The target is a MADF domain-containing protein from Aphididae.

Target sequence: MSKTTKTLFSNIEDELLVEEVSKNSVLYDSSHENHKDINVKDVIWNNISSVVGQCTEDCKKRWRNIRDTYMRNKKKLGTGSSALSKKKWALADNLTFLNNVEYERR

Starting minibinder: MSQEAERLIKRIKVVIRLLKRAKGDPESRQDYIKHLIEYLEKLATNPEIREEDKEALRTLIKKLKSFNFSDVDPIEILLDKQ

Computed backbone of the complex, before any changes:
Amino acid sequence: MSKTTKTLFSNIEDELLVEEVSKNSVLYDSSHENHKDINVKDVIWNNISSVVGQCTEDCKKRWRNIRDTYMRNKKKLGTGSSALSKKKWALADNLTFLNNVEYERR
Amino acid sequence: MSQEAERLIKRIKVVIRLLKRAKGDPESRQDYIKHLIEYLEKLATNPEIREEDKEALRTLIKKLKSFNFSDVDPIEILLDKQ
């Protein structure tokens, strides 16, 4: 497990990234008609990269990590075990737009 | 306008949205104001910005640094003219 180098996002870069994703539902809403259109999403990622100041590949990787962490933490909070932690993850309040997405049932 | 100025303007607009969303969270709002000032100061020193606009930016930066700051609308109006 040699994780010697990682793309470092500052707190503000994370918040810029999350805010820009929240304005572009095609990136996270599987019911969006262009959700599977890589060309549409790549244009959006290029704009996000210019705002955040990190390359598009790193922005995509960072977003995936943030989203996965949020979804894991949300599942734990939905049981009894996470209620006692209430450990604030600084980004959690910025990620509530993910709670409005219809992505499971057909 | 240069790519640098365009990037700063985009960042400023995003930080303003974050600031408005952080009502009731003074620690987050204080941090967003700090970054907003940083970005506005960089924009005000860009040689491609007209002097009239630089003077307006400096005035807005001074207001942001006061302890009674609460109004970002003039910043949005200035940037929307770009």
């Amino acid at each position: 497990m040699s994780k010697t180098t990682k793309t470092l996002f500052s707190n503000i870069e994370d918040e810029l990234l999350v805010e820009e994703v929240s304005k572009n539902s095609v990136l996270y809403d599987s019911s969006h008609e262009n959700h599977k259109d890589i060309n549409v999403k790549d244009v959006i990622w290029n704009n996000i990269s210019s705002v955040v100041g990190q390359c598009t590949e790193d922005c995509k990787k960072r977003w995936r990590n943030i989203r996965d962490t949020y979804m894991r933490n949300k599942k734990k909070l939905g049981t009894g075990s996470s209620a006692l932690s209430k450990k604030k993850w600084a980004l959690a309040d910025n990620l509530t737009f993910l709670n409005n997405v219809e992505y499971e049932r057909r | 306008m240069s790519q640098e100025a365009e990037r700063l303007i985009k960042r400023i607009k995003v930080v303003i949205r974050l600031l408005k969303r952080a009502k009731g969270d003074p620690e987050s709002r204080q941090d967003y104001i700090k970054h907003l000032i940083e970005y506005l100061e960089k924009l005000a020193t860009n040689p491609e910005i007209r002097e009239e606009d630089k003077e307006a930016l400096r005035t807005l930066i001074k207001k942001l640094k006061s302890f009674n700051f609460s109004d970002v609308d003039p910043i949005e109006i200035l940037l929307d003219k770009q």

Every structure here is computed, and every binding outcome is inferred from those predictions rather than measured.

## Positions 11 and 14

Binder R11 rests on target L16 and hydrogen-bonds to the backbone of target V51 and V52, while binder V14 sits against target L16, E19 and E20. Where does a candidate with R to M at position 11 and V to I at position 14 land relative to the starting sequence?

Far below it in predicted binding, with no reliable pose. Methionine cannot donate arginine's hydrogen bonds and isoleucine adds bulk, so either could be responsible.

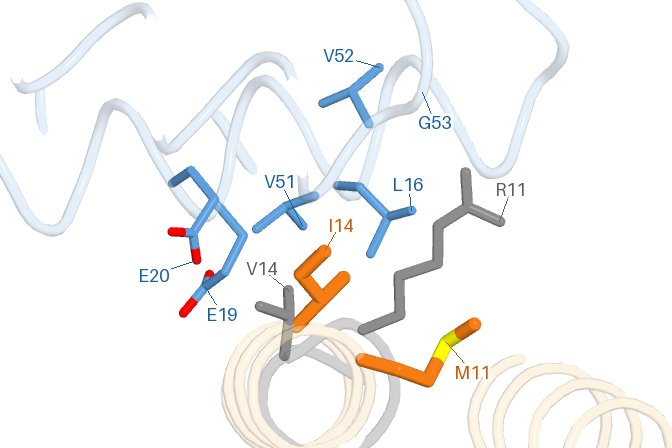
R to M at 11 and V to I at 14, overlaid on the parent's pose near target L16, E19 and V51, with old side chains gray, new ones orange and target residues blue. Only one of the repeated predictions is pictured each time, with dashes for its possible hydrogen bonds; the text goes by what most predictions agree on, which may be fewer bonds.

## Positions 10 and 31

Binder K10 hydrogen-bonds to target N47 and touches target V51; on the second helix, binder D31 lies near the like-charged target E15. Are K to G at position 10 and D to Y at position 31 an upgrade?

Yes, a predicted upgrade, and this becomes the parent sequence. G10 only grazes V51, but Y31 packs against target I12 and hydrogen-bonds to its backbone. Binder R7 also reaches V51, and binder R11 gains a salt bridge to target E13. Trading repulsion for packing plausibly helps, though neither mutation is tested alone.

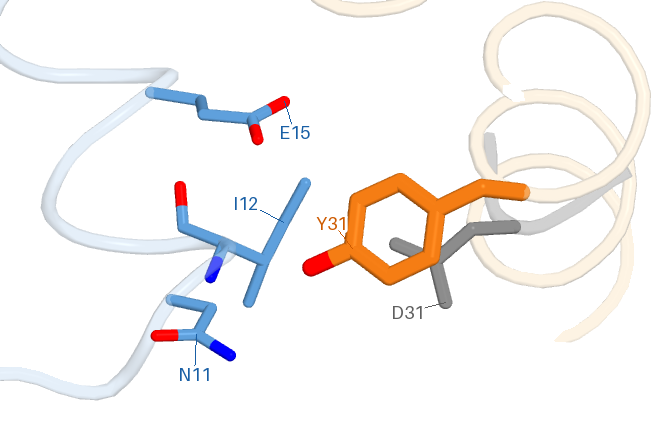
D to Y at 31, with target N11, I12 and E15.

## Positions 11 and 35

Binder R11 now engages target E13, L16, V51 and V52, and binder H35 leans on target I12. With budget only for improvements, do R to F at position 11 and H to Y at position 35 qualify?

They don't; predicted binding drops sharply, and no convincing complex emerges. Phenylalanine offers neither charge nor hydrogen bonds, a likely cost, although the larger ring at 35 may contribute.

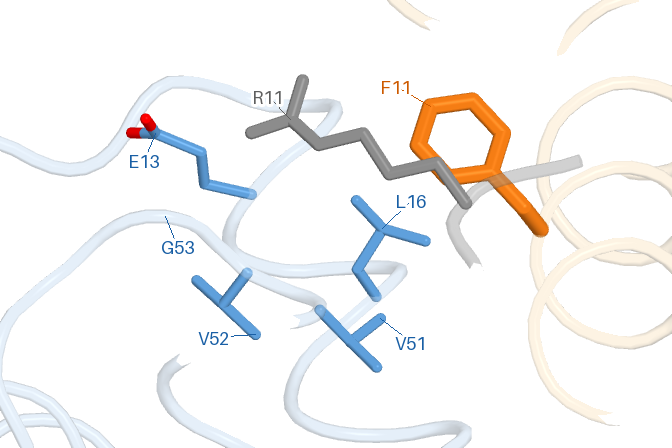
R to F at 11, with target E13, L16, V51 and V52.

## Positions 14 and 18

Binder V14 nestles against target L16, E19 and E20, and binder L18 touches E19. How would V to W at position 14 and L to R at position 18 change engagement?

They greatly weaken modelled engagement, leaving the pose uncertain. Arginine might suit a nearby glutamate, but both side chains grow and may crowd the target helix.

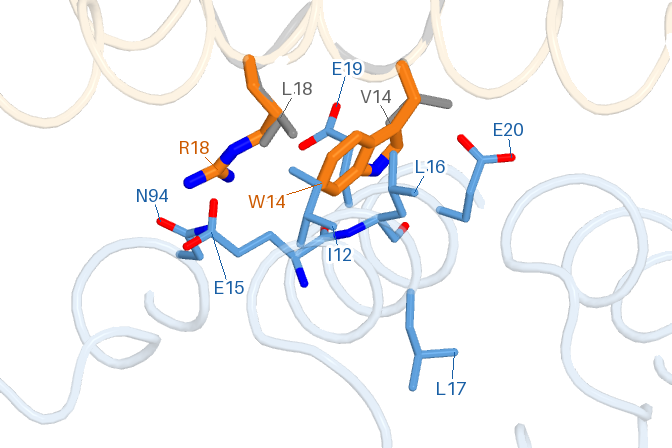
V to W at 14 and L to R at 18, overlaid on the parent's pose near target E15, L16 and E19.

## Positions 14 and 39

Binder V14 has those same neighbors, while binder Y39 just brushes target I12 and L16. Is a candidate with V to N at position 14 and Y to V at position 39 likely to gain or lose affinity?

It is predicted to lose a great deal, and cannot be placed with confidence. Polar asparagine may sit poorly against L16, but the missing tyrosine could matter too.

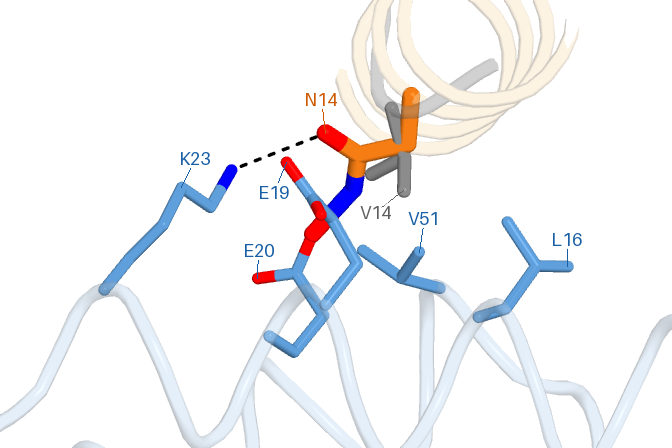
V to N at 14, with target L16, E19 and E20.

## Positions 7 and 39

Binder R7 lies against target V51, and binder Y39 skims target I12 and L16. Would you call R to A at position 7 with Y to V at position 39 better, worse or a tie?

Worse, by prediction. A7 touches target S50 instead, V39 makes no lasting contact, and binder R11 loses its salt bridge to target E13. A pose survives with V39, suggesting that N14 contributed to the previous candidate's larger loss.

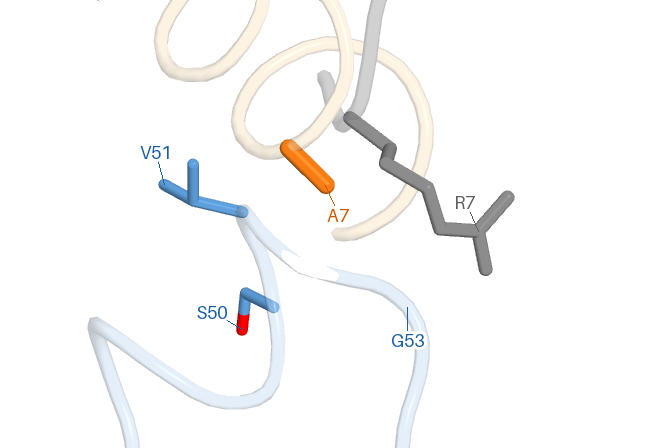
R to A at 7, with target S50, V51 and G53.

## Positions 7 and 59

Binder R7 contacts target V51, whereas binder T59, on the third helix, has no regular partner on the target. Where do R to I at position 7 and T to R at position 59 land against the parent sequence?

Far below it in the prediction. I7 meets target S50, and R59 stays off the target. These contacts do not explain so large a drop.

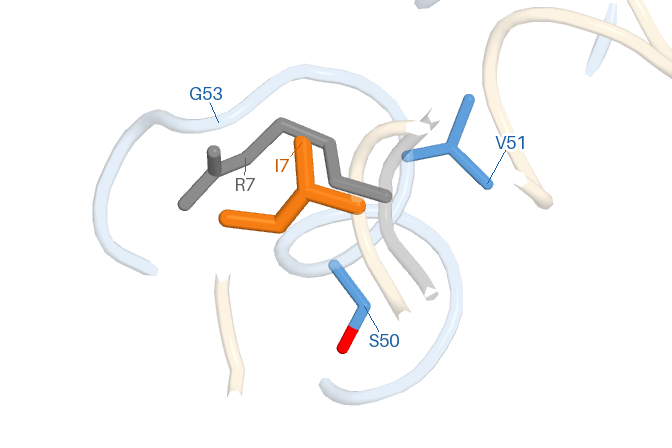
R to I at 7, with target S50, V51 and G53.

## Positions 7 and 14

Binder R7 rests on target V51, and binder V14 on target L16, E19 and E20. Are R to N at position 7 and V to A at position 14 an upgrade?

No, a predicted sideways move. N7 touches target S50, and A14 only grazes valine's partners and V51. Binder R17 gains packing on E19, while binder R11 loses its salt bridge to target E13, its packing on V51 and its bond to target V52. Position 14 seems to accept shrinking more readily than growth.

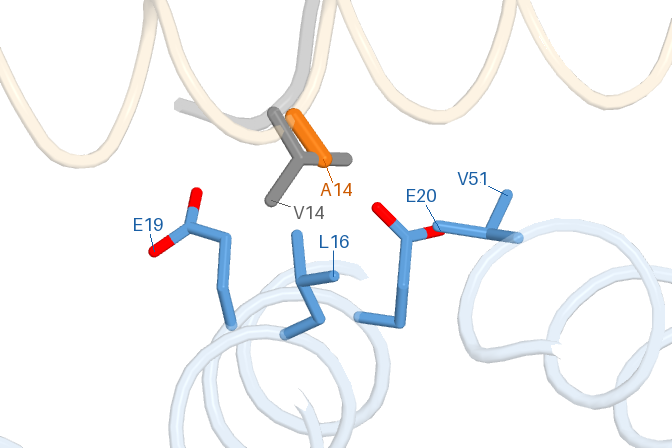
V to A at 14, with target L16, E19, E20 and V51.

## Positions 17 and 21

Binder R17 forms salt bridges with target E19 and E20 while lying against the like-charged target K23; binder R21 also pairs with E19. Do R to F at position 17 and R to I at position 21 earn a place in our budget?

They don't; computed binding falls steeply, with no dependable pose. Losing both positive charges probably leaves this acidic patch without partners.

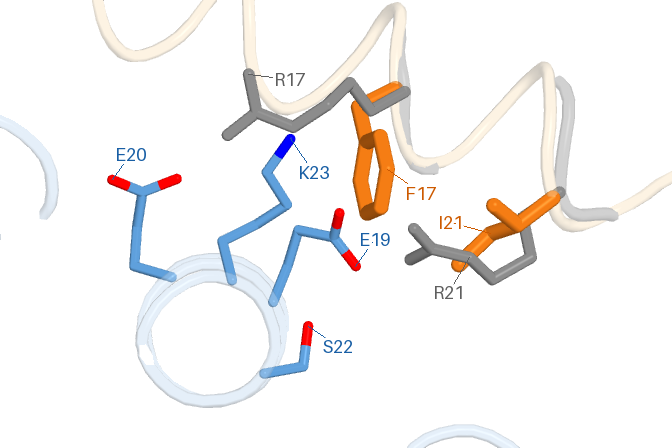
R to F at 17 and R to I at 21, overlaid on the parent's pose near target E19, E20 and K23.

## Positions 31 and 35

Binder Y31 and H35 both press on target I12, and Y31 hydrogen-bonds to its backbone. What do Y to Q at position 31 and H to I at position 35 do to engagement?

They weaken it severely in the model, and the pose is unresolved. The rings may cover I12 better than their replacements. Since the starting sequence docks without tyrosine at 31, H35 may be the greater loss.

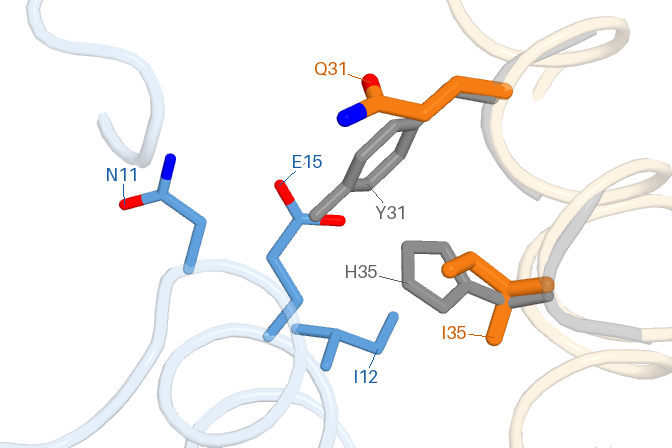
Y to Q at 31 and H to I at 35, overlaid on the parent's pose near target I12 and E15.

## Positions 6 and 21

Binder E6 makes no sustained target contact, and binder R21 pairs with target E19. Should we expect E to V at position 6 and R to K at position 21 to gain or lose affinity?

A gain is predicted, making this the new parent sequence. K21 keeps the salt bridge, and V6 stays off the target. Removing a negative charge might suit an acidic target surface, but the contacts leave the gain unexplained.

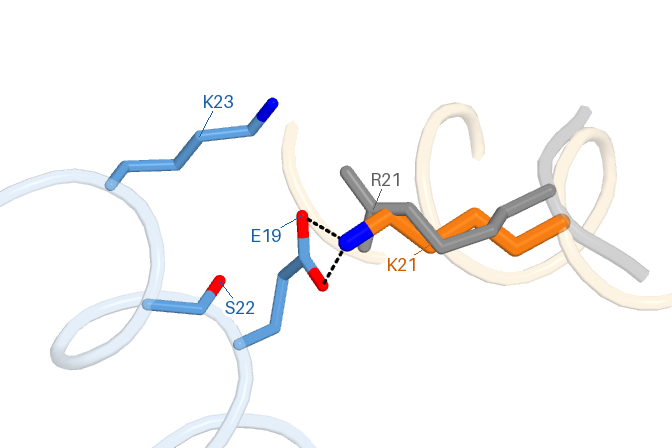
R to K at 21, with target E19, S22 and K23.

## Positions 7 and 11

In this parent, binder R7 touches target V51 and G53; binder R11 packs on target L16 and V51 and bonds to the backbone of V51 and V52. Is R to T at position 7 with R to K at position 11 better, worse or a tie?

A predicted tie. K11 keeps the packing but loses the backbone bonds, while T7 makes one to target S50, perhaps compensating.

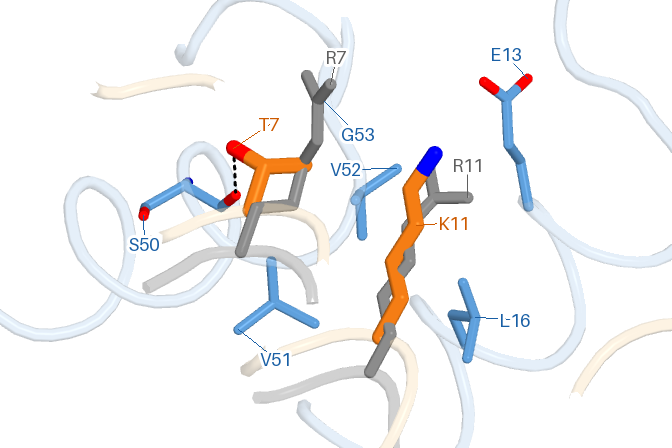
R to T at 7 and R to K at 11, with target L16, S50, V51 and V52.

## Positions 11 and 75

Binder R11 holds target L16, V51 and V52, while binder I75, on the fourth helix, has no stable target contact. Where do R to K at position 11 and I to V at position 75 land?

Below the parent sequence in predicted binding. K11 retains V51 packing and the V52 bond but loses L16, and binder R7 slips off V51. V75 remains uninvolved with the target. Lysine seems an incomplete substitute here, though an indirect effect of V75 is possible.

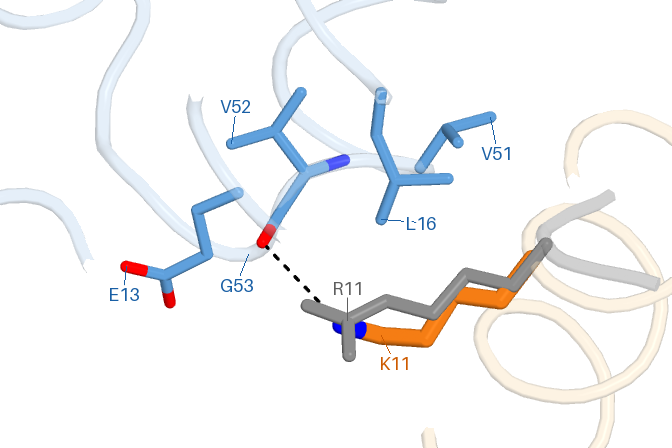
R to K at 11, with target L16, V51 and V52.

## Positions 15 and 21

Binder V15 lightly touches target L16, and binder K21 pairs with target E19. Are V to A at position 15 and K to R at position 21 an upgrade?

No, a large predicted downgrade, without a trustworthy pose. Earlier parents dock with R21, so suspicion falls on A15; valine may support the interface more than its light contact suggests.

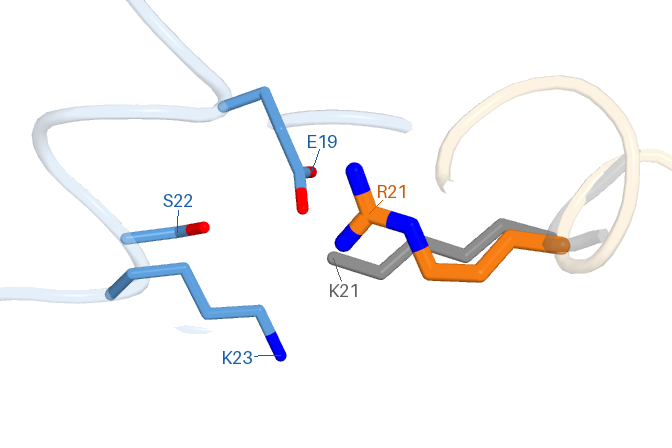
K to R at 21, overlaid on the parent's pose near target E19, S22 and K23.

## Positions 3 and 27

Neither binder Q3 nor binder E27 keeps in contact with the target. On our budget, do Q to P at position 3 and E to A at position 27 qualify?

They don't; predicted binding is flat. Neither replacement engages the target, and proline is probably tolerated because it sits near the start of its helix.

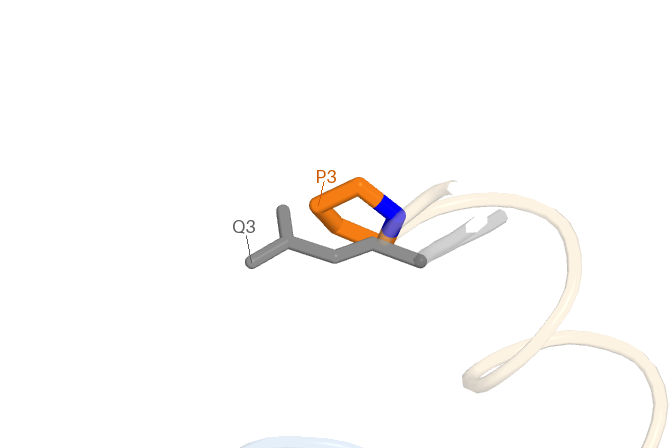
Q to P at 3, with no target residue close enough to draw.

## Positions 28 and 29

Binder S28 and R29, on the second helix, have no consistent target partners. How would S to K at position 28 and R to Q at position 29 change engagement?

They leave modelled engagement about the same. K28 forms a salt bridge with target D93, Q29 stays unengaged, and binder Y31 adds a hydrogen bond to target E15. Such peripheral bonds may add little when water competes for them.

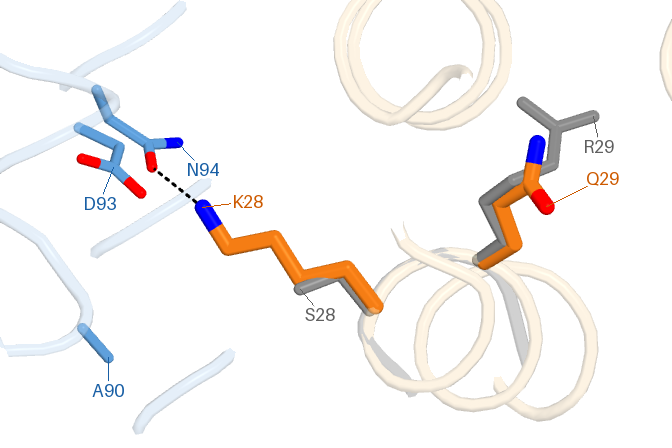
S to K at 28 and R to Q at 29, with target A90, D93 and N94.

## What the target wants

The best predicted binder carries E to V at position 6, K to G at position 10, R to K at position 21 and D to Y at position 31: MSQEAVRLIGRIKVVIRLLKKAKGDPESRQYYIKHLIEYLEKLATNPEIREEDKEALRTLIKKLKSFNFSDVDPIEILLDKQ

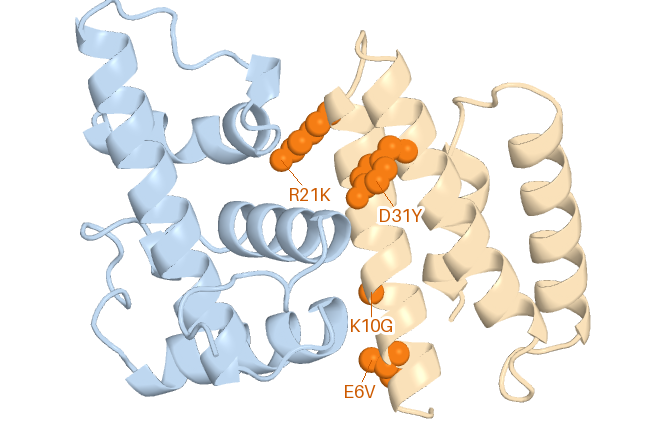
The final complex, with the target pale blue, the binder pale orange and side chains that differ from the start as orange spheres.

On the binder's first helix, the predictions favor arginine at 11, packing on target L16 and bonding to the backbone of target V51 and V52. They favor a small nonpolar residue at 14, retaining V15 and L18, and positive charges at 17 and 21 facing target E19 and E20. Position 7 appears to accept arginine or small polar residues. On the second helix, they favor binder Y31, Y32 and H35 around target I12, with Y32 also bonding to target E15.

Because mutations come in pairs, individual effects remain inferences. Still, the predictions argue against nonpolar replacements at binder positions 7, 11, 17 and 21, extra bulk at 14, replacing H35, and a negative charge beside target E15.